# Substitutions in an antibody Fv against a Treponema MazG protein

Our target is the NTP pyrophosphohydrolase MazG putative catalytic core domain-containing protein from Treponema.

Target sequence: MSETTDWETKKFNELFDDEIRVLTRRRENSKDCSIEDLQGTLDALYILEGNNIDGRSKVHEIALSASIAAYEKFIEDWKNEK

Starting antibody Fv, numbered sequentially along each chain: VH: QVQLQESGPGLVKPSETLSLTCTVSGFSVSSRDSHWVRQAPGKGLEWLGVIYSDGGTLYNTPFTSRLTISVDTSKNQFSLKLSSVTAADTAVYYCARRDGSSLLHWGQGTLVTVSS VL: EIVLTQSPDFQSVTPKEKVTITCRASQSIGFHLHWYQQKPDQSPKLLIKHALILQSGIPSRFSGSGSGTDFTLTINSLEAEDAATYYCQQDRSGRLTFGQGTKLEIK

Folding the sequences together gives this model.
Amino acid sequence: MSETTDWETKKFNELFDDEIRVLTRRRENSKDCSIEDLQGTLDALYILEGNNIDGRSKVHEIALSASIAAYEKFIEDWKNEK
Amino acid sequence: QVQLQESGPGLVKPSETLSLTCTVSGFSVSSRDSHWVRQAPGKGLEWLGVIYSDGGTLYNTPFTSRLTISVDTSKNQFSLKLSSVTAADTAVYYCARRDGSSLLHWGQGTLVTVSS
Amino acid sequence: EIVLTQSPDFQSVTPKEKVTITCRASQSIGFHLHWYQQKPDQSPKLLIKHALILQSGIPSRFSGSGSGTDFTLTINSLEAEDAATYYCQQDRSGRLTFGQGTKLEIK
């Protein structure tokens, strides 16, 4: 599948990259940003995803998926730095 | 290091209950969802069920009447009981732990043979 | 129940070649599709999560693509150690399901 013909993948990647950038700036600029805090936000995202599976627009569903994936990746990479 | 290890009898007689335990190390068993998956010889992976961190369970539809998954937090273990087994229940049984949205951590698997 | 159908069931491949394996879901699952590798006599190993995201420690020759109902796992330059069975798995519904598997052998 080509990214130019698959708008869902393109939107996912755009939102994933945006979230990674936001998390990076938060970590750089906040003394209180921690893996535990980010895990707490991620856990809340899982609950949000489970509570309203059928009531979301397609774009909102993609955004939630991308945010979850980004938090998982960011936390995993941070843990592996040590 | 998260590690999971299955234990239990490798041979179970037909009509009896298959009972397995998964010991978790490196993390609390109650901090993430715990899953059982099996694989009949030469066949694909079959999800059996999950116990969630809050103690709730969900079983694959064919197993709802025979399967029980439970947790013992003091021993950091979760367990499987499958009642009324037949030869069709012969398989390698895996425990697995969800990390995020996927099953990242797996035990080594234990073969259970159902035979007279 | 969400059924995942993989193609092919079996493929014999020459090292260094590009391999593609497909997974089709019986209904849309968005990006809730994950890929696992299982080598002989080993437990499954996570390769790709959320259809697209390479798991830490997995070689970059592996990639995933697709969304909705049609998904692809690609191995860009096959190595001998990639001889294994590959499974897709969905978690869109509360009950997980796996594809039937695709066995790769090296010629």

All the structures and binding effects we discuss are computed predictions, and none comes from an experiment.

## 1. Light-chain I53L

We begin in CDR-L2 with light-chain I53L, where isoleucine rests against the target's Phe12 and Phe16. Predicted binding is essentially unchanged. Leucine keeps only the Phe16 contact, so a similar hydrophobic side chain seems tolerable here. The starting design remains our template, the best design so far.

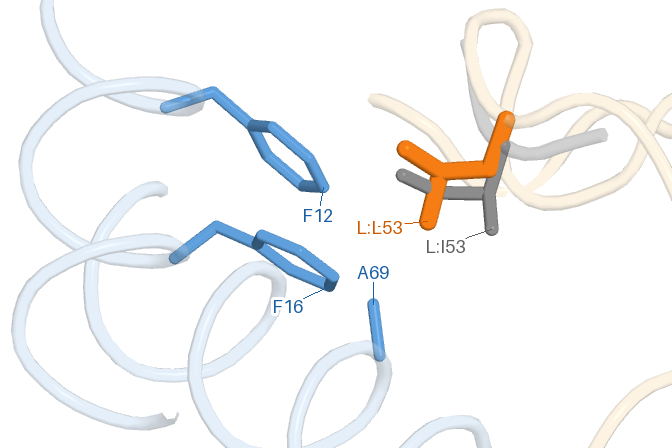
Light-chain I53L beside target Phe12, Phe16 and Ala69, with the old side chain gray, the new one orange and the target's residues blue. Here and below, any dashes link polar atoms that lie close in one sampled model; only those that persist from model to model count as bonds in the text.

## 2. Heavy-chain G100F

Heavy-chain G100F replaces a CDR-H3 glycine that grazes target Tyr46 and Glu72. The calculation strongly disfavors it. The antibody can no longer be placed reliably on the target, perhaps because the ring lacks room or the loop needs glycine's flexibility.

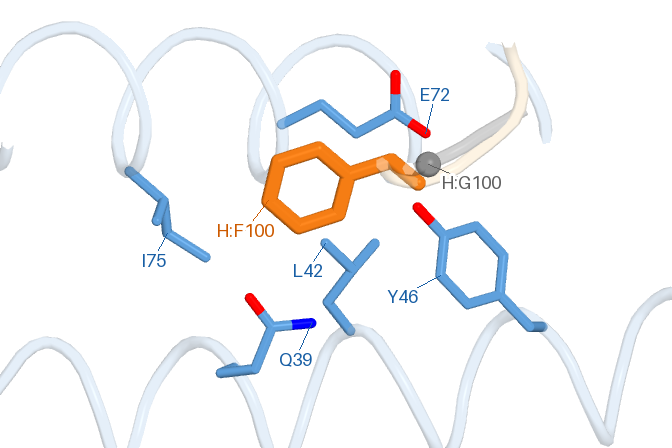
Heavy-chain G100F, overlaid on the template's pose, near target Tyr46 and Glu72.

## 3. Heavy-chain R32Y and light-chain S56H

Now take a pair. Heavy-chain R32Y changes a CDR-H1 arginine that brushes target Gln39 and Asp43, and light-chain S56H changes a CDR-L2 serine just reaching target Glu76 and Asn80. We get a far poorer predicted binder, with no dependable structure. Such faint original contacts explain little, and we cannot blame either substitution alone.

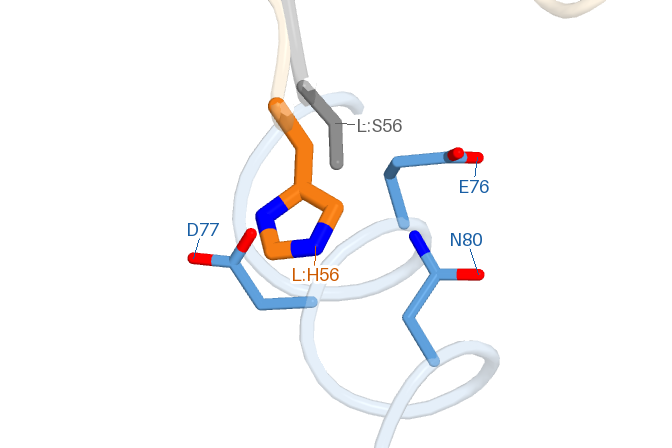
Light-chain S56H with target Glu76, Asp77 and Asn80.

## 4. Light-chain L52F

Light-chain L52F enlarges a CDR-L2 leucine lying against target Thr9 and Phe12. This is a large predicted loss, and the docking becomes uncertain. Both side chains are hydrophobic, so the likely problem is fitting a broad, rigid ring against the helix.

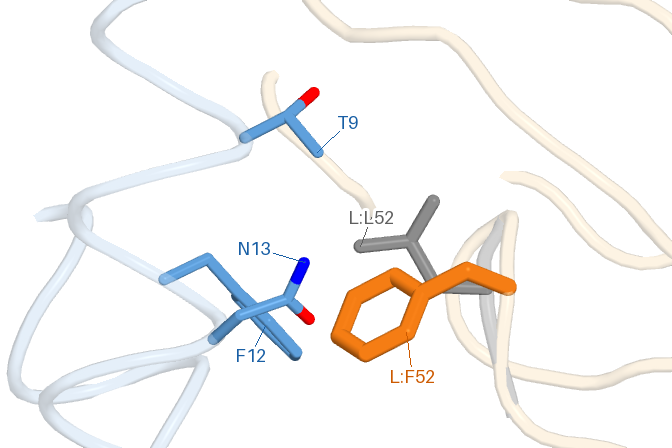
Light-chain L52F, overlaid on the template's pose, near target Thr9, Phe12 and Asn13.

## 5. Heavy-chain R32P and light-chain H32D

Heavy-chain R32P revisits the arginine near target Gln39 and Asp43, while light-chain H32D replaces a CDR-L1 histidine hydrogen-bonded to target Glu49. Together they are expected to hurt badly, and no trustworthy complex emerges. Aspartate may repel Glu49, or proline may distort CDR-H1.

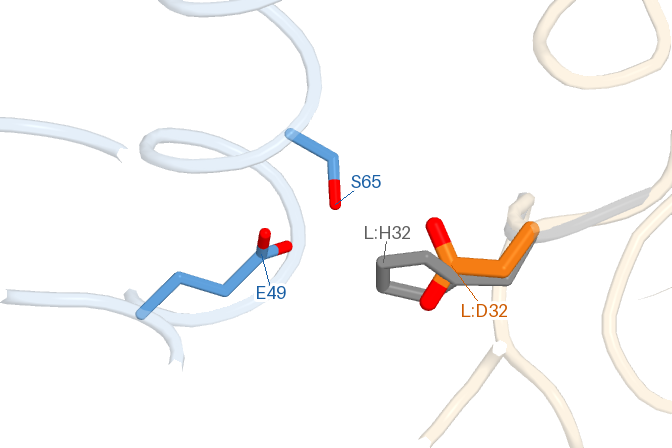
Light-chain H32D, overlaid on the template's pose, near target Glu49 and Ser65.

## 6. Light-chain F31L

What about light-chain F31L? This CDR-L1 phenylalanine nestles among target Glu8, Thr9, Phe12 and Ile62. Leucine is strongly disfavored by the calculation, leaving the binding orientation unresolved. Hydrophobicity alone seems insufficient, and the broad aromatic face may be what spans this patch.

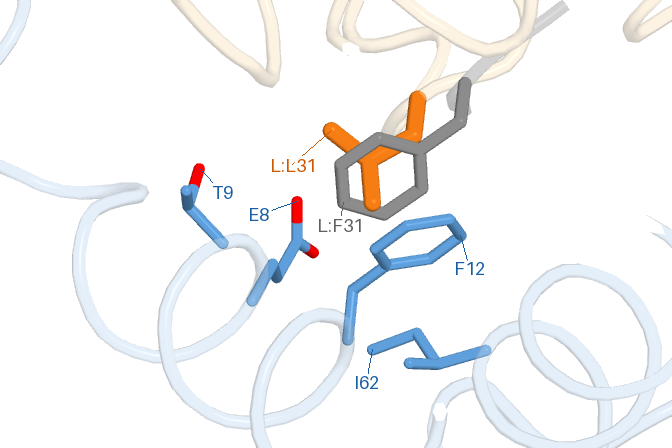
Light-chain F31L among target Glu8, Thr9, Phe12 and Ile62.

## 7. Light-chain F31Y and K49H

Light-chain F31Y adds a hydroxyl to that same ring, and light-chain K49H replaces a framework lysine salt-bridged to target Glu72 and Glu76. The predicted loss is large, with no reliable contacts to inspect. Histidine, shorter and mostly neutral, probably cannot sustain those bridges, though the hydroxyl could also be costly.

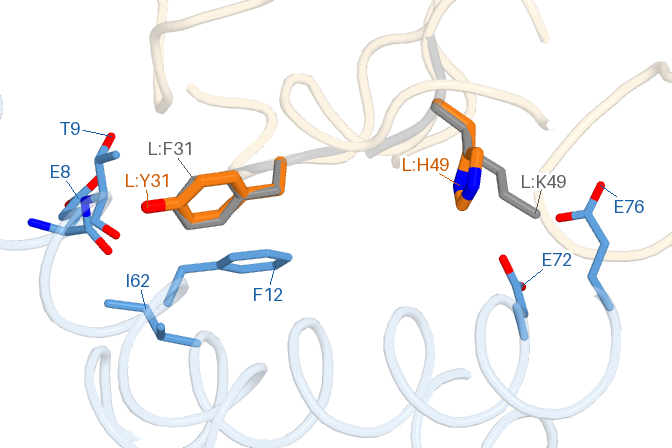
Light-chain F31Y and K49H, overlaid on the template's pose, near target Phe12, Ile62, Glu72 and Glu76.

## 8. Heavy-chain S101F and light-chain F31N

Heavy-chain S101F replaces a CDR-H3 serine with backbone and side-chain hydrogen bonds to target Glu72. Light-chain F31N accompanies it, at the ring against target Phe12 and Ile62. This is a much poorer predicted binder, and its placement is unclear. Losing the serine hydroxyl, losing the light-chain ring, or both could account for that.

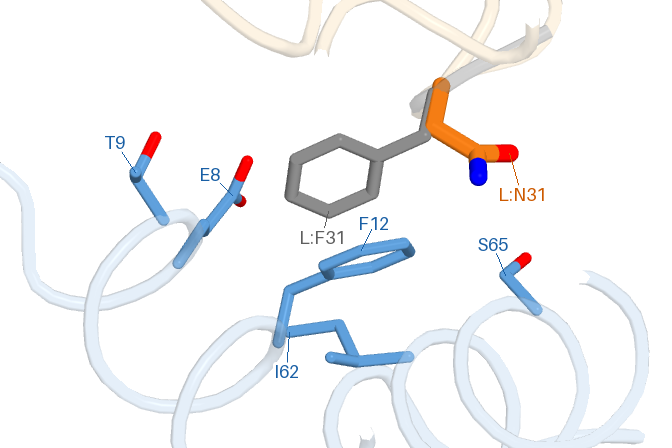
Light-chain F31N, overlaid on the template's pose, near target Glu8, Thr9, Phe12 and Ile62.

## 9. Light-chain K49Q

Light-chain K49Q changes only the lysine that pairs with target Glu72 and Glu76. It is expected to hurt severely, and the complex is no longer well defined. Glutamine can still form hydrogen bonds, so we infer that the positive charge matters at this framework position.

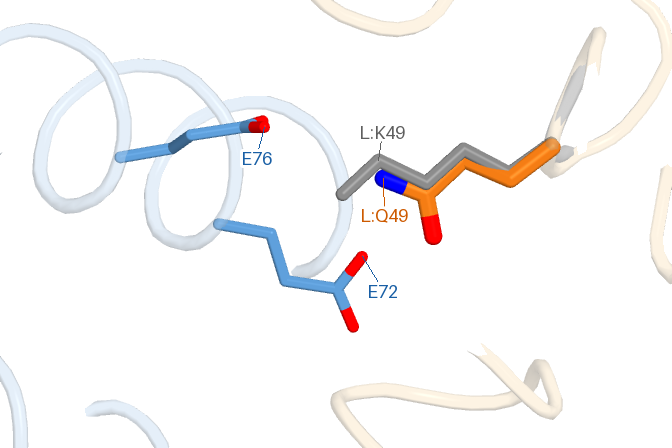
Light-chain K49Q, overlaid on the template's pose, near target Glu72 and Glu76.

## 10. Heavy-chain G100M and light-chain F31I

Heavy-chain G100M adds a side chain where glycine skims target Tyr46 and Glu72, while light-chain F31I replaces the ring on the target's Phe12 patch. The calculation heavily disfavors the pair and finds no convincing arrangement. Both positions have been sensitive individually, so crowding and lost packing are each plausible.

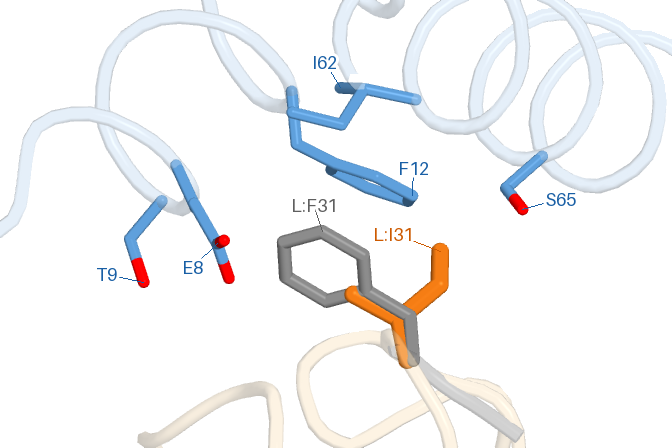
Light-chain F31I, overlaid on the template's pose, near target Glu8, Thr9, Phe12 and Ile62.

## 11. Light-chain L52G and R92P

Light-chain L52G removes the side chain touching target Thr9 and Phe12, and light-chain R92P replaces a CDR-L3 arginine salt-bridged to target Glu61. A large predicted loss follows, without a credible docking. Either missing side chain could matter, as could the backbone effects of glycine and proline.

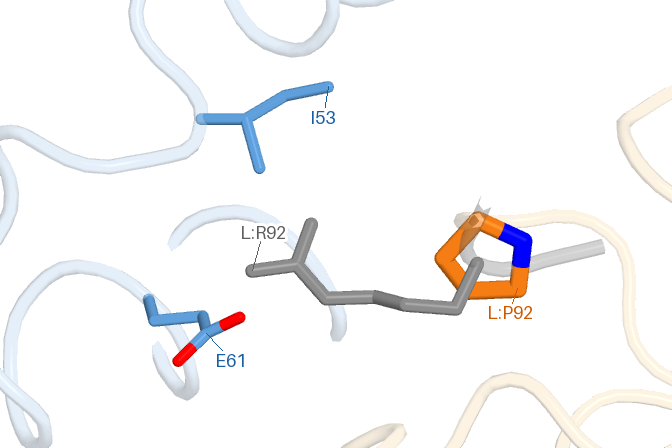
Light-chain R92P, overlaid on the template's pose, near target Ile53 and Glu61.

## 12. Light-chain Q55F

Light-chain Q55F replaces a CDR-L2 glutamine hydrogen-bonded to target Glu76. The substitution is favored by the calculation and enters the template. Phenylalanine now lies against Glu76. Glutamate has a short nonpolar stem, and covering it may compensate for the lost hydrogen bond.

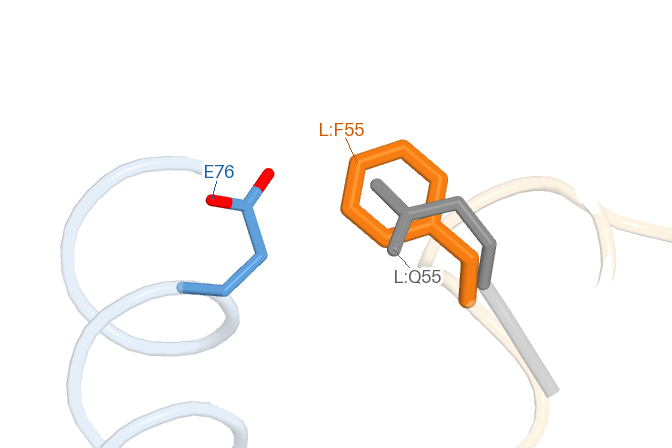
Light-chain Q55F beside target Glu76.

## 13. Light-chain H50N and I53R

Staying in CDR-L2, light-chain H50N replaces a histidine that leans on target Ala69 and Glu72 and hydrogen-bonds to the latter. Light-chain I53R replaces the isoleucine against target Phe12 and Phe16. The result is a far poorer predicted binder with no settled orientation. Asparagine may pack less well than histidine, or arginine's charge may suit the hydrophobic patch poorly.

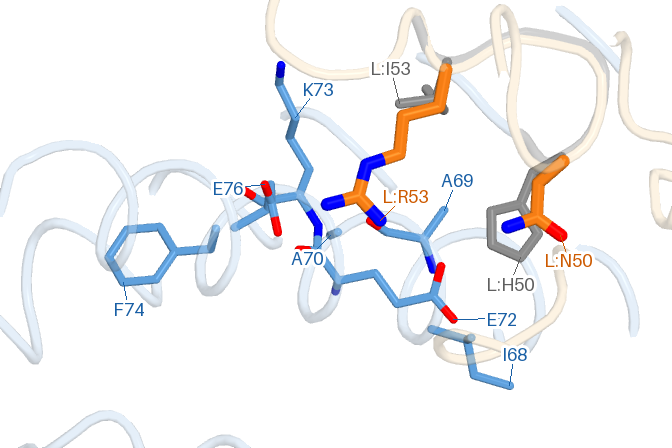
Light-chain I53R and H50N, overlaid on the template's pose, near target Ala69, Glu72 and Lys73.

## 14. Light-chain H32K and L54Q

Light-chain H32K changes the histidine hydrogen-bonded to target Glu49, and light-chain L54Q changes a CDR-L2 leucine in marginal contact with target Lys73. This is a predicted gain, and both join the template.

Light-chain Lys32 forms a salt bridge with Glu49, and light-chain Gln54 makes a backbone hydrogen bond to Lys73. Nearby, light-chain Ser56 gains hydrogen bonds to target Glu76 and Asp77. Charge pairing is an appealing explanation, but either substitution could be responsible.

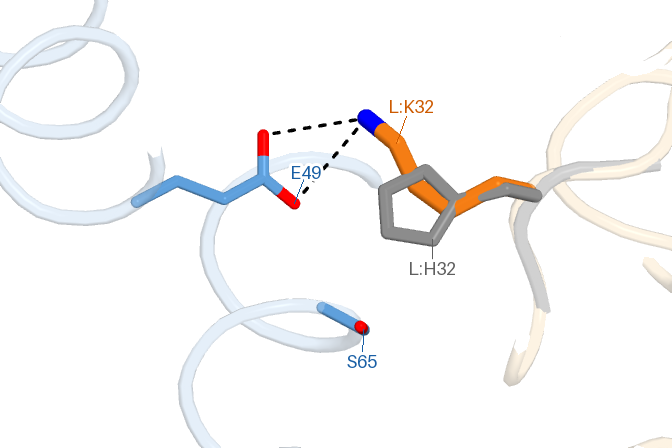
Light-chain H32K with target Glu49 and Ser65.

## 15. Light-chain F55Q and D91T

Light-chain F55Q restores glutamine where phenylalanine rests on target Glu76, and light-chain D91T replaces a CDR-L3 aspartate with no persistent target contact. The pair gives a better predicted binder, which becomes the template.

Light-chain Gln55 only grazes Glu76, and light-chain Thr91 finds no lasting partner. Light-chain Ser56 trades its hydrogen bonds to target Glu76 and Asp77 for packing against Glu76. Heavy-chain Ser101 loses its backbone bond to target Glu72, and heavy-chain Asp99 now sits near that like charge. These contacts do not explain the gain. Removing a negative charge might suit this acidic target, but D91T is never tested alone.

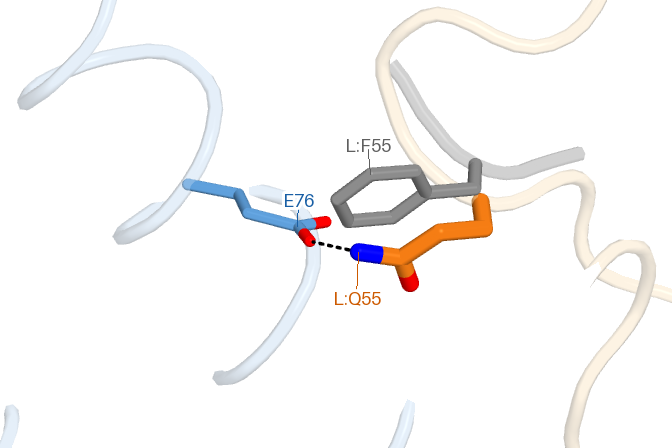
Light-chain F55Q beside target Glu76.

## 16. Light-chain F31Q

Light-chain F31Q puts a polar side chain where the ring meets target Glu8, Thr9, Phe12 and Ile62. The predicted loss is large. Glutamine retains only Phe12, and light-chain Ser56 loses its packing on target Glu76. Glutamine apparently cannot cover the surface that phenylalanine does.

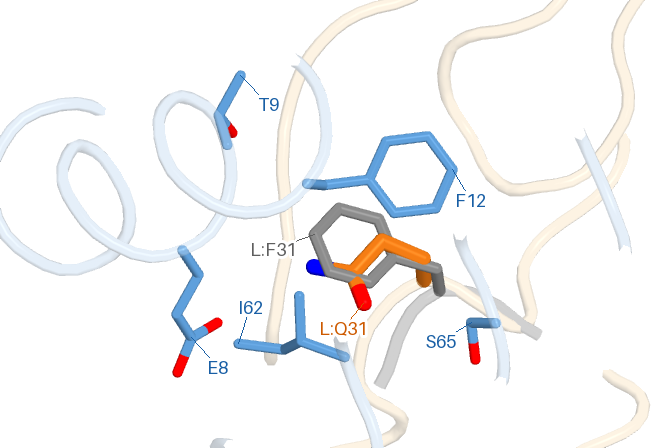
Light-chain F31Q among target Glu8, Thr9, Phe12 and Ile62.

## 17. Heavy-chain D99M

Heavy-chain D99M replaces the CDR-H3 aspartate close to the target's negatively charged Glu72. It is expected to hurt, so the template stands. Methionine makes no stable target contact, and light-chain His50 loses its packing against Glu72. The aspartate may help organize the neighboring loops despite its charge.

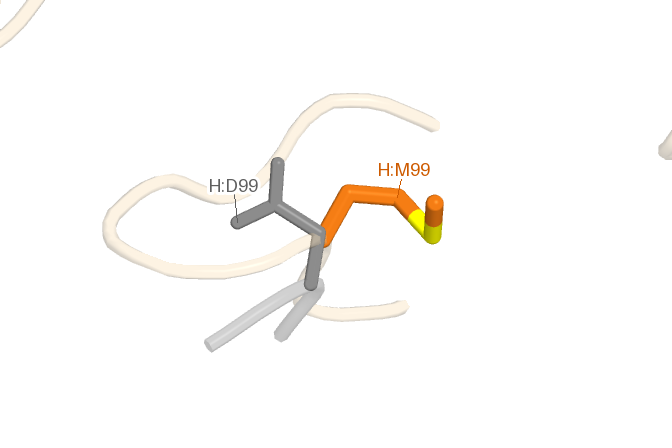
Heavy-chain D99M, with no target residue near enough to be drawn.

## What this target wants from a binder

The best design comes from trial 15 and is a far better predicted binder than the start, with a confidently modelled interface. It carries light-chain H32K, L54Q and D91T.

Final design: VH: QVQLQESGPGLVKPSETLSLTCTVSGFSVSSRDSHWVRQAPGKGLEWLGVIYSDGGTLYNTPFTSRLTISVDTSKNQFSLKLSSVTAADTAVYYCARRDGSSLLHWGQGTLVTVSS VL: EIVLTQSPDFQSVTPKEKVTITCRASQSIGFKLHWYQQKPDQSPKLLIKHALIQQSGIPSRFSGSGSGTDFTLTINSLEAEDAATYYCQQTRSGRLTFGQGTKLEIK

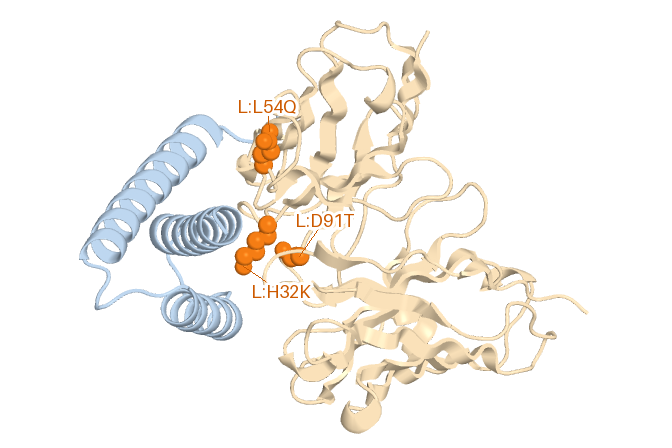
The final complex, with the target pale blue, the binder pale orange and the side chains that differ from the start as orange spheres.

So what do the predictions favor? First, they favor well-fitted hydrophobic side chains around target Phe12: phenylalanine at light-chain 31, leucine at light-chain 52, and isoleucine or leucine at light-chain 53.

Second, they favor positive charges and hydrogen-bond donors facing the target's glutamates. Light-chain Lys32 pairs with Glu49, while light-chain Lys49, light-chain His50 and heavy-chain Ser101 converge on Glu72. Elsewhere in the final model, heavy-chain Arg32 bridges to target Asp43, and light-chain Ser56 and Ser67 hydrogen-bond to target Asn80 and Glu8, respectively.

The clearest warnings come from single substitutions. The predictions disfavor giving up the ring of light-chain Phe31, neutralizing light-chain Lys49, and placing a bulky ring at light-chain 52 or heavy-chain 100. They also prefer aspartate to methionine at heavy-chain 99, so removing an apparent charge conflict need not improve a design.